TsaE from Campylobacterales and a nanobody: what each side chain does at the interface

The residue to notice on this target is a phenylalanine at the end of a helix, right after a tyrosine and just before a glycine-containing loop. Much of the nanobody gathers around that aromatic pair. The target is the tRNA threonylcarbamoyladenosine biosynthesis protein TsaE from Campylobacterales, part of the bacterial machinery for a tRNA modification. Every structure and binding effect described here is computed; none has been measured in an experiment.

Target sequence: MVKKFKVTKQVIPKAISEILAIINSSNGIILLEGDLASGKTTFVKEFVKYFGVEDDVTSPTFSIQHIYGTFIYHYDIYQKSVDEFIHLGLFDMLSEPGYHLIEWANQELAKLLKLYGFKFYHLKITAPEDSYRIYQVSDEWQH

Starting nanobody: EVQLVESGGGLVQAGGSLRLSCVASGIILNDFAQAWYRQPPGNERDWVATIFNEFTFYADSVKGRFTVSRDNAKNTLYLQMNSLEPEDTATYYCWDHDYDIWGQGTLVTVSS

Predicted starting complex, target first:
Amino acid sequence: MVKKFKVTKQVIPKAISEILAIINSSNGIILLEGDLASGKTTFVKEFVKYFGVEDDVTSPTFSIQHIYGTFIYHYDIYQKSVDEFIHLGLFDMLSEPGYHLIEWANQELAKLLKLYGFKFYHLKITAPEDSYRIYQVSDEWQH
Amino acid sequence: EVQLVESGGGLVQAGGSLRLSCVASGIILNDFAQAWYRQPPGNERDWVATIFNEFTFYADSVKGRFTVSRDNAKNTLYLQMNSLEPEDTATYYCWDHDYDIWGQGTLVTVSS
């Protein structure tokens, strides 16, 4: 399944509502792909805000993981290998109930998740112009 | 006019229970997210619970004691509060995602 959304900041909440309907669960892993400044952290901020959780969302570059509202897990694996992800114990945390949003995910991580039976969604964010983004959501890693 | 009106607050002994209601008018509560917050006296507002579709989420401090629910036929959001503790004393507010609005609040006081 592949679904695309053209989003401006005002309509991101509607895209999130539709992504949550696709997930249709209180648990989900979302692999966020996009270039620097594409809007990955903005997506996480709006996702947290969607649930009424008041918190300042920043990339967890130094701590690698941040938890919002007890059920939203935010990861930044910039320049981390999959082996480092496992060594840091982050793979085990994906079994915790809730939503897991992984910035800078890649195909190697996606293959590992699939091998271990984790269901995930791939959110690819591109910025054809400064005024909007394209969210592409799929239930497999799309090339 | 769009409104959320909370009710059901009051004075209760520690260990007791209360059920809060939040009645919406001018909007229809739907399967999008709604939440309960609370503001203890002299403190910032804290997130308590969220309902989205049939899924519910709770702050650690209330998990296992509080239950959020929604009755779409009555256009009402509920918070069942059990095993109340003095630290649950606060003004409780409901919130709706679509309109980004809050109610006036209902005061809950838990005495030891």

The aromatic pair is Y50 and F51 of the target. Around it lie the target's S17, L20 and A21 on a helix, the loops N24-S26 and G52-E54, and the strand residues F71 and Y99. In the starting nanobody, T50, F52, F55 and F57 of CDR2 cover much of this surface, with A33 of CDR1 and W95 and H97 of CDR3 beside them. Framework residues Y37 and W47 reach the G52-E54 loop. Each variant below is compared with the parent, meaning the best design so far.

1. The first variant is a single substitution in CDR2, F52->Y. The parent's F52 rests against the target's L20, Y50 and F51. The predicted effect is positive, and this variant becomes the parent. Y52 touches the same three residues, so the contacts don't explain the gain. Tyrosine keeps the ring and adds a polar hydroxyl, which may suit a site with both greasy and polar parts.

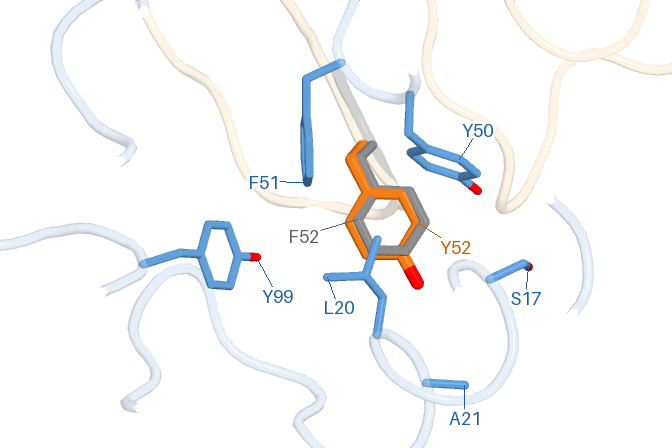
F52->Y, with the old side chain gray, the new one orange and the target's residues blue, including L20, Y50 and F51. Only one of the repeated predictions is pictured each time, with dashes for its possible hydrogen bonds; a bond that most other predictions lack is treated as absent in the text.

2. This variant combines Y52->F/F55->I, both in CDR2. Y52 touches the target's L20, Y50 and F51, while F55 lies against N24, S25 and S26. Predicted binding is much weaker, and the parent stays. The model can't place the complex reliably, so there are no new contacts to interpret. Isoleucine lacks the ring of F55, which may matter, but the pair doesn't show which substitution does the harm.

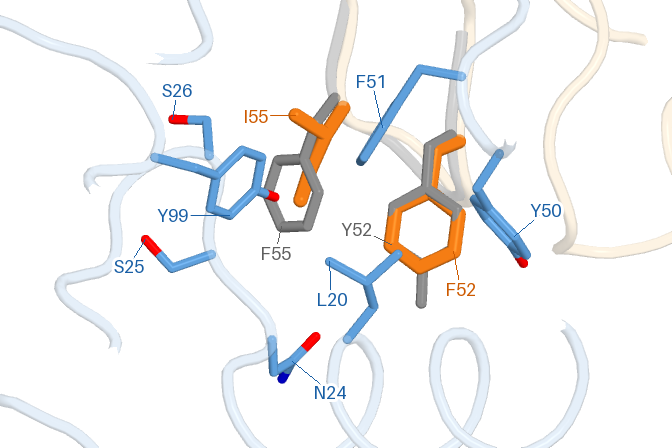
Y52->F/F55->I beside the target's L20, Y50 and F51 and its N24-S26 loop.

3. Here the substitution is T50->L in CDR2. The side chain of T50 hydrogen-bonds to the backbone of the target's F51 and also packs against that residue. The predicted effect is strongly negative, so the parent is kept. No dependable placement emerges for L50. Leucine is bulkier and can't form the hydrogen bond, a likely reason for the loss.

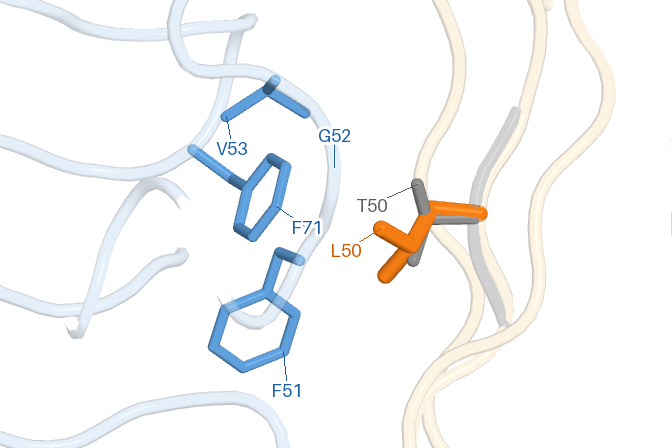
T50->L, with the variant laid onto the earlier design's pose, near the target's F51, G52, V53 and F71.

4. H97->R changes a CDR3 residue that sits against the target's Y50. Predicted binding is stronger, and the variant becomes the new parent. R97 still meets Y50 and gains no other contact. Arginine is longer and carries a full positive charge, which can interact favorably with an aromatic ring; that is a plausible reason, not a demonstrated one.

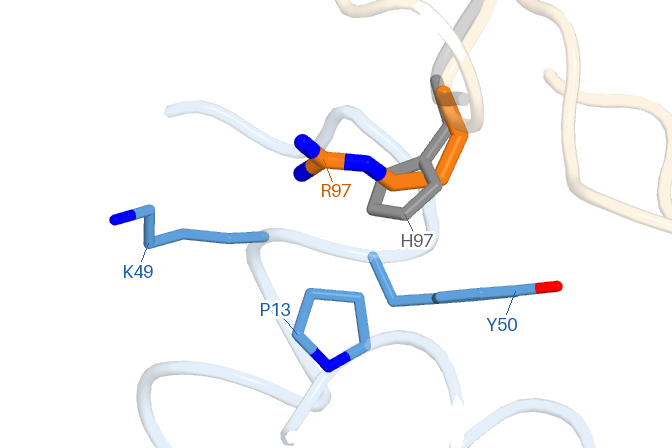
H97->R beside the target's P13, K49 and Y50.

5. The same CDR3 position is tested with R97->N, again where the parent's side chain lies on the target's Y50. The predicted effect is negative, and R97 stays. N97 keeps touching Y50 and even adds a side-chain hydrogen bond to its backbone. That bond apparently doesn't make up for losing arginine's length and charge.

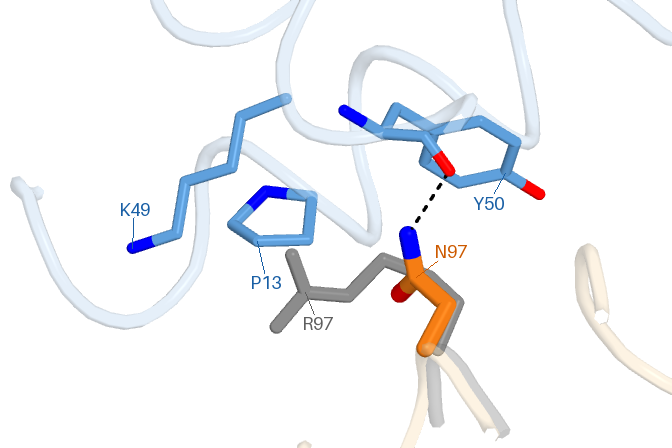
R97->N beside the target's P13, K49 and Y50.

6. A35->S is a small substitution in CDR1, where A35 makes only slight contact with the target's F51. Predicted binding is weaker, so the parent is unchanged. The S35 side chain forms a hydrogen bond to the backbone of F51, but the binder's Y52 no longer packs against F51. Losing that aromatic contact may cost more than the new bond returns.

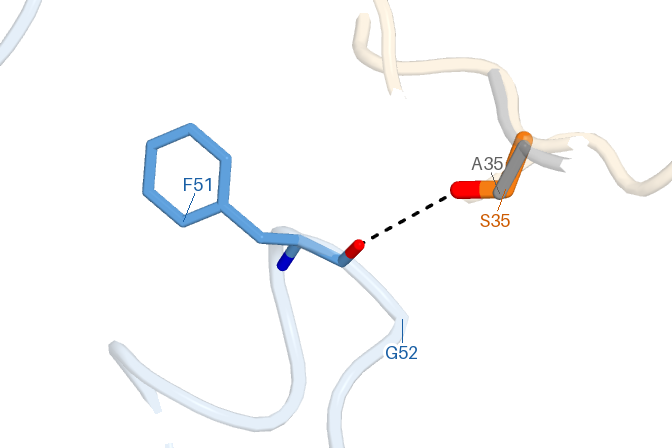
A35->S near the target's F51 and G52.

7. This variant joins F32->L/Y52->F, in CDR1 and CDR2. F32 packs against the target's S17; Y52 touches L20, Y50 and F51, and its side chain hydrogen-bonds to the backbone of A21. The predicted effect is neutral, and the parent is retained. L32 makes only marginal contact with S17 and Y50, while F52 keeps its three packing partners but loses the hydrogen bond. The pair can't reveal whether one change offsets the other.

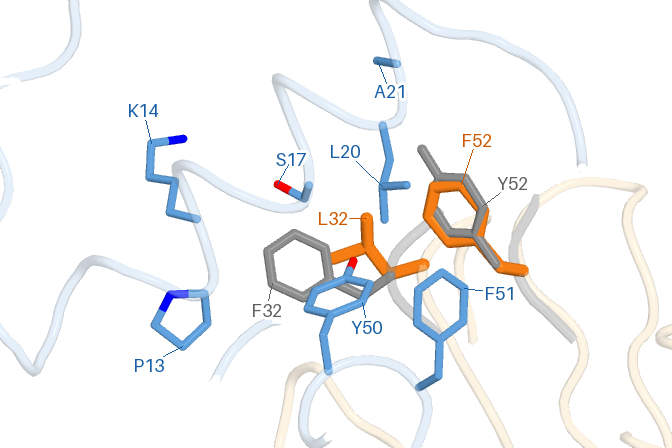
F32->L/Y52->F around the target's S17, L20, A21, Y50 and F51.

8. F55->M replaces a CDR2 ring that covers the target's N24, S25 and S26. Predicted binding is much weaker, and F55 remains in the parent. M55 still meets S25 and S26 but not N24, and the binder's F32 also loses S17. Methionine is greasy but has no flat aromatic ring, which may be what this loop favors.

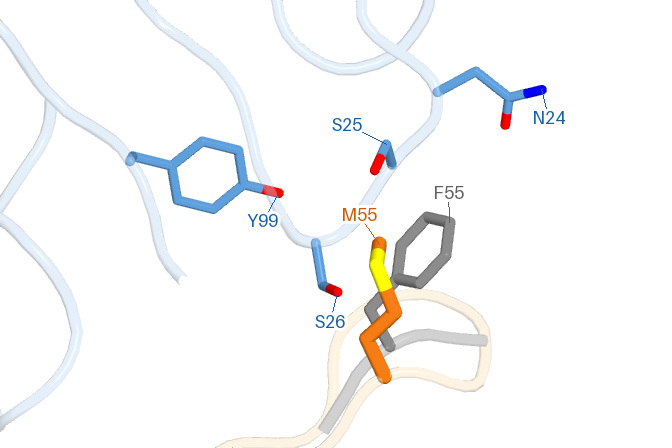
F55->M against the target's N24, S25, S26 and Y99.

9. R97->I puts a greasy, uncharged side chain at the CDR3 position that touches the target's Y50. The predicted effect is strongly negative, and the parent stands. The model gives no reliable position for I97, so its contacts can't be described. Loss of the positive charge is a likely contributor.

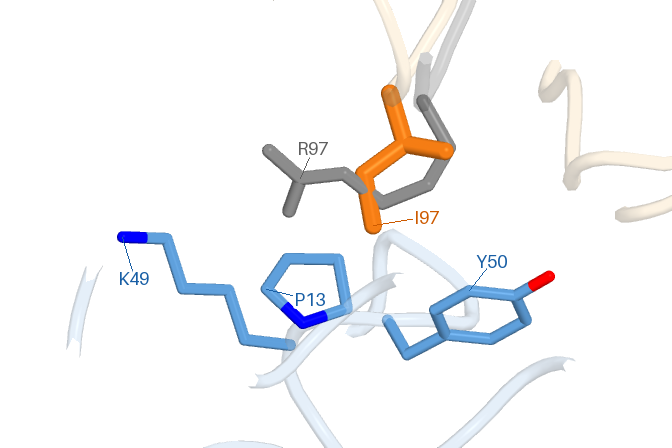
R97->I beside the target's P13, K49 and Y50.

10. T50->I/Y58->T changes two CDR2 residues. T50 packs on the target's F51 and hydrogen-bonds to its backbone, and the backbone of Y58 hydrogen-bonds to T70. Predicted binding is much weaker, so neither substitution is carried forward. I50 packs on F51 and F71 without the hydrogen bond, and T58 has only faint contact with T70. Elsewhere, the binder's Y37 loses E54, Y52 loses Y50 and F57 loses F51. Isoleucine can't replace threonine's hydroxyl, but the share of each substitution is unknown.

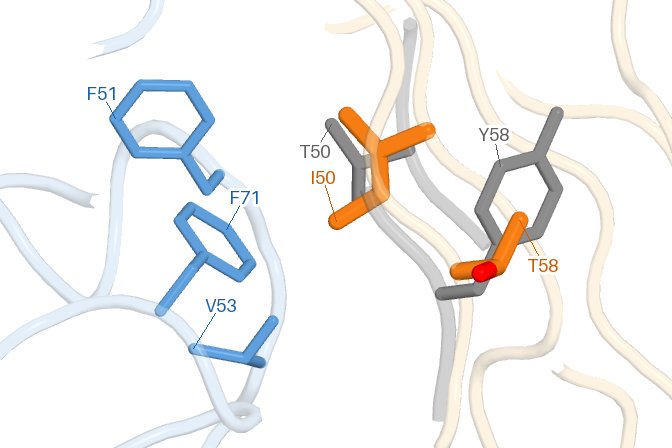
T50->I/Y58->T near the target's F51, V53 and F71.

11. F57->W/W95->R pairs a CDR2 substitution with one in CDR3. F57 touches the target's S26, F51, F71 and Y99; W95 packs on F51 and G52. The predicted effect is strongly negative, and the parent holds. W57 keeps all four of its partners, but R95 has no lasting contact with the target, and the binder's Y52 loses both Y50 and F51. W47 gains G52, and the side chain of R97 gains a hydrogen bond to the backbone of Y50. Losing W95's large aromatic surface may weigh heavily, though the pair leaves this unproven.

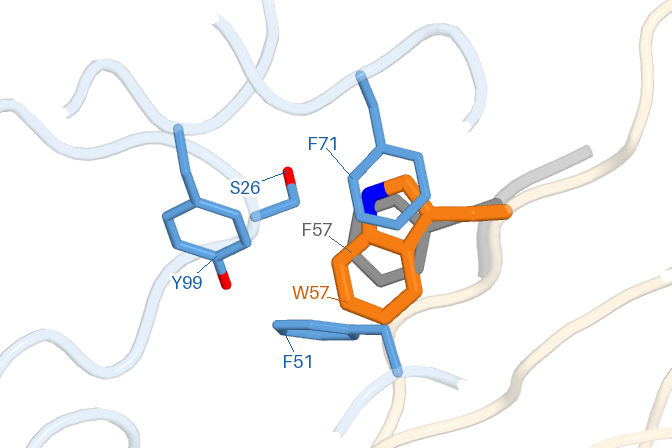
F57->W, from the F57->W/W95->R variant, near the target's S26, F51, F71 and Y99.

12. The substitutions here are A33->P/F55->W, in CDR1 and CDR2. A33 packs on the target's Y50, and F55 on N24, S25 and S26. Predicted binding is stronger, and both substitutions enter the parent. P33 touches F51 as well as Y50, and W55 keeps all three loop contacts, while the binder's Y52 lets go of Y50. Both new side chains offer more nonpolar surface, a possible reason, but the gain can't be divided between them.

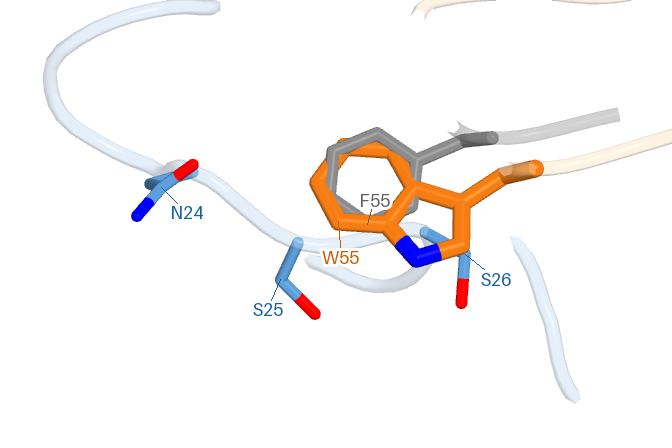
F55->W, from the A33->P/F55->W variant, against the target's N24, S25 and S26.

13. Y52->R returns to the CDR2 residue that now packs on the target's L20 and F51. The predicted effect is negative, and Y52 is kept. R52 still touches both residues; the binder's F32 gains Y50, while W95 loses F51. A charged side chain is probably a poorer match than an aromatic one for the greasy L20 and F51.

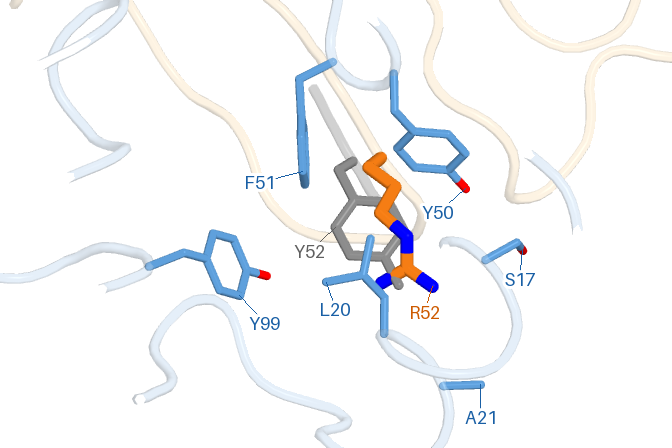
Y52->R near the target's L20, Y50 and F51.

14. W55->I removes the CDR2 ring lying over the target's N24, S25 and S26. Predicted binding is much weaker, so the parent doesn't change. I55 reaches only S26. Its smaller side chain likely leaves much of the loop uncovered.

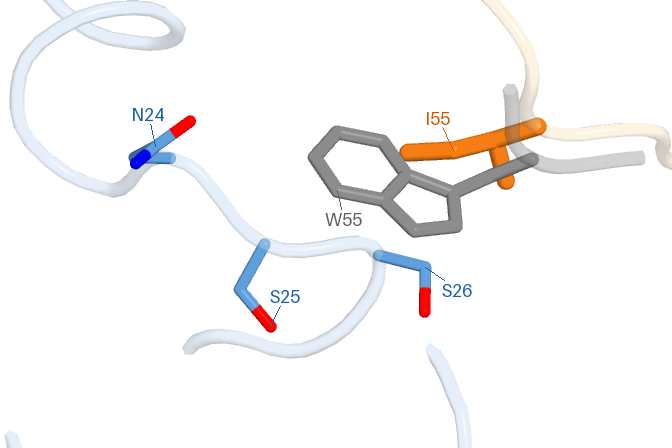
W55->I against the target's N24, S25 and S26.

15. F57->G strips away a CDR2 side chain that packs on the target's S26, F71 and Y99. The predicted effect is strongly negative, and F57 stays. G57 only grazes G69, T70 and F71. Nearby contacts shift too: the binder's W47 gains E54, including a backbone hydrogen bond, but loses F71; Y52 trades L20 for Y99; and W55 loses N24. Glycine has no side chain to fill the space left by the ring, which probably explains much of the loss.

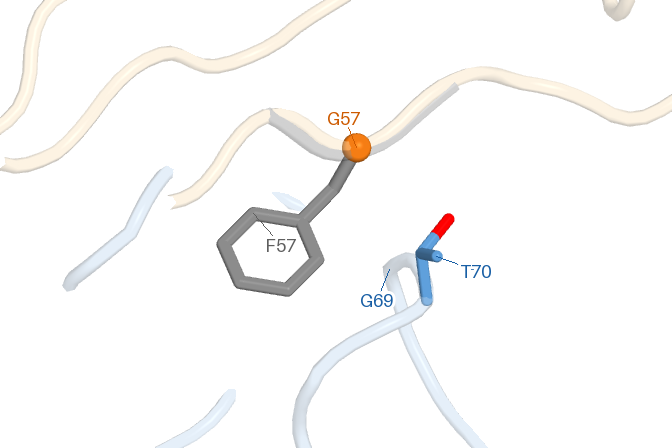
F57->G near the target's G69 and T70, with the old binder laid onto the new pose.

16. R97->Y tests an aromatic residue in CDR3, where R97 packs on the target's Y50. Predicted binding is weaker, and arginine remains. Y97 keeps the contact, and the binder's Y52 regains Y50. Since contact is preserved, the missing positive charge is the likelier reason.

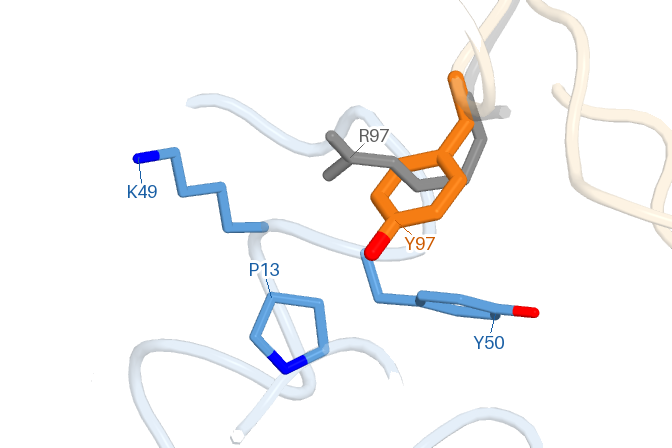
R97->Y beside the target's P13, K49 and Y50.

17. P33->G alters the CDR1 residue that touches the target's Y50 and F51. The predicted effect is strongly negative, and the parent keeps P33. G33 has no stable contact with the target; the binder's Y52 gains Y50, but W95 loses F51. Glycine lacks the nonpolar side chain that proline places against the aromatic pair, a likely cause.

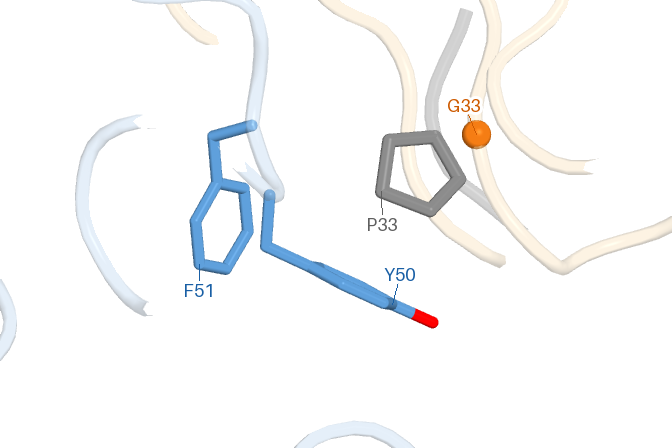
P33->G near the target's Y50 and F51.

18. F57->I keeps a greasy side chain in CDR2 but removes the ring that meets the target's S26, F71 and Y99. Predicted binding is much weaker, so F57 is retained. I57 packs on V53, G69 and F71, giving up S26 and Y99, and the binder's R45 loses its salt bridge with E54. Being greasy is apparently not enough here; the size and aromatic character of phenylalanine seem to matter.

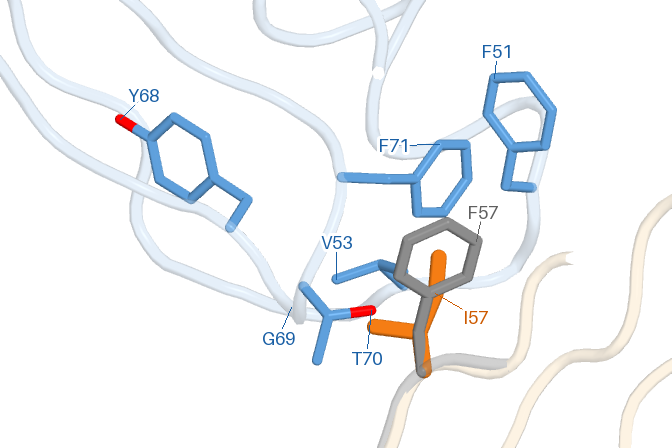
F57->I near the target's V53, G69, T70 and F71, with the old binder laid onto the new pose.

The overall best is the parent established by variant 12, which carries A33->P/F52->Y/F55->W/H97->R. Its predicted binding is much stronger than the starting nanobody's, and its modelled interface is confident.

Final nanobody: EVQLVESGGGLVQAGGSLRLSCVASGIILNDFPQAWYRQPPGNERDWVATIYNEWTFYADSVKGRFTVSRDNAKNTLYLQMNSLEPEDTATYYCWDRDYDIWGQGTLVTVSS

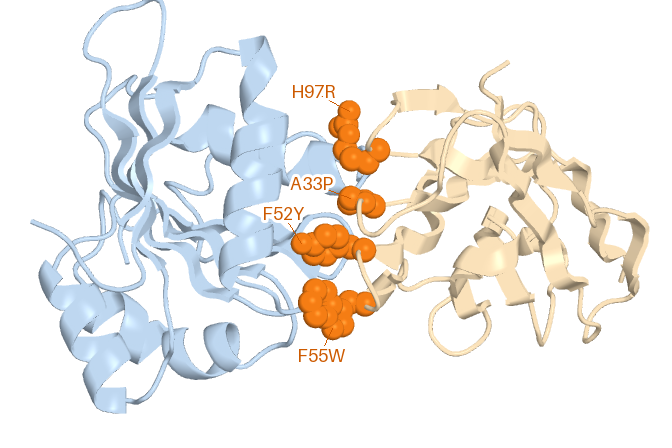
The whole final complex, with the target pale blue, the binder pale orange and the side chains that differ from the start shown as orange spheres.

What this target wants from a binder, as far as the predictions show, is aromatic coverage plus a few well-placed polar groups. At binder position 57, they favor phenylalanine against the target's S26, F71 and Y99; glycine and isoleucine each do much worse alone, while tryptophan was tried only alongside W95->R. Position 55 calls for a broad ring over N24-S26. Methionine and isoleucine fall well short, and tryptophan's edge over phenylalanine is uncertain because it arrived with A33->P.

Binder T50 is best left alone: its side chain both packs on F51 and bonds to the backbone there, and neither greasy replacement is favored, though isoleucine was tested only in a pair. At position 97, arginine against Y50 is preferred to histidine, asparagine, isoleucine and tyrosine, which suggests that length and positive charge both help.

Position 33 favors proline over glycine, but its advantage over alanine isn't isolated. Position 52 favors tyrosine over arginine and, less certainly, over phenylalanine. Alanine at 35 is preferred to serine. W95 looks worth keeping for its contacts with F51 and G52, although its only replacement came with a second change. The predictions therefore advise against shrinking the CDR2 rings, removing the charge at 97, or trading T50's hydrogen bond for extra greasy bulk.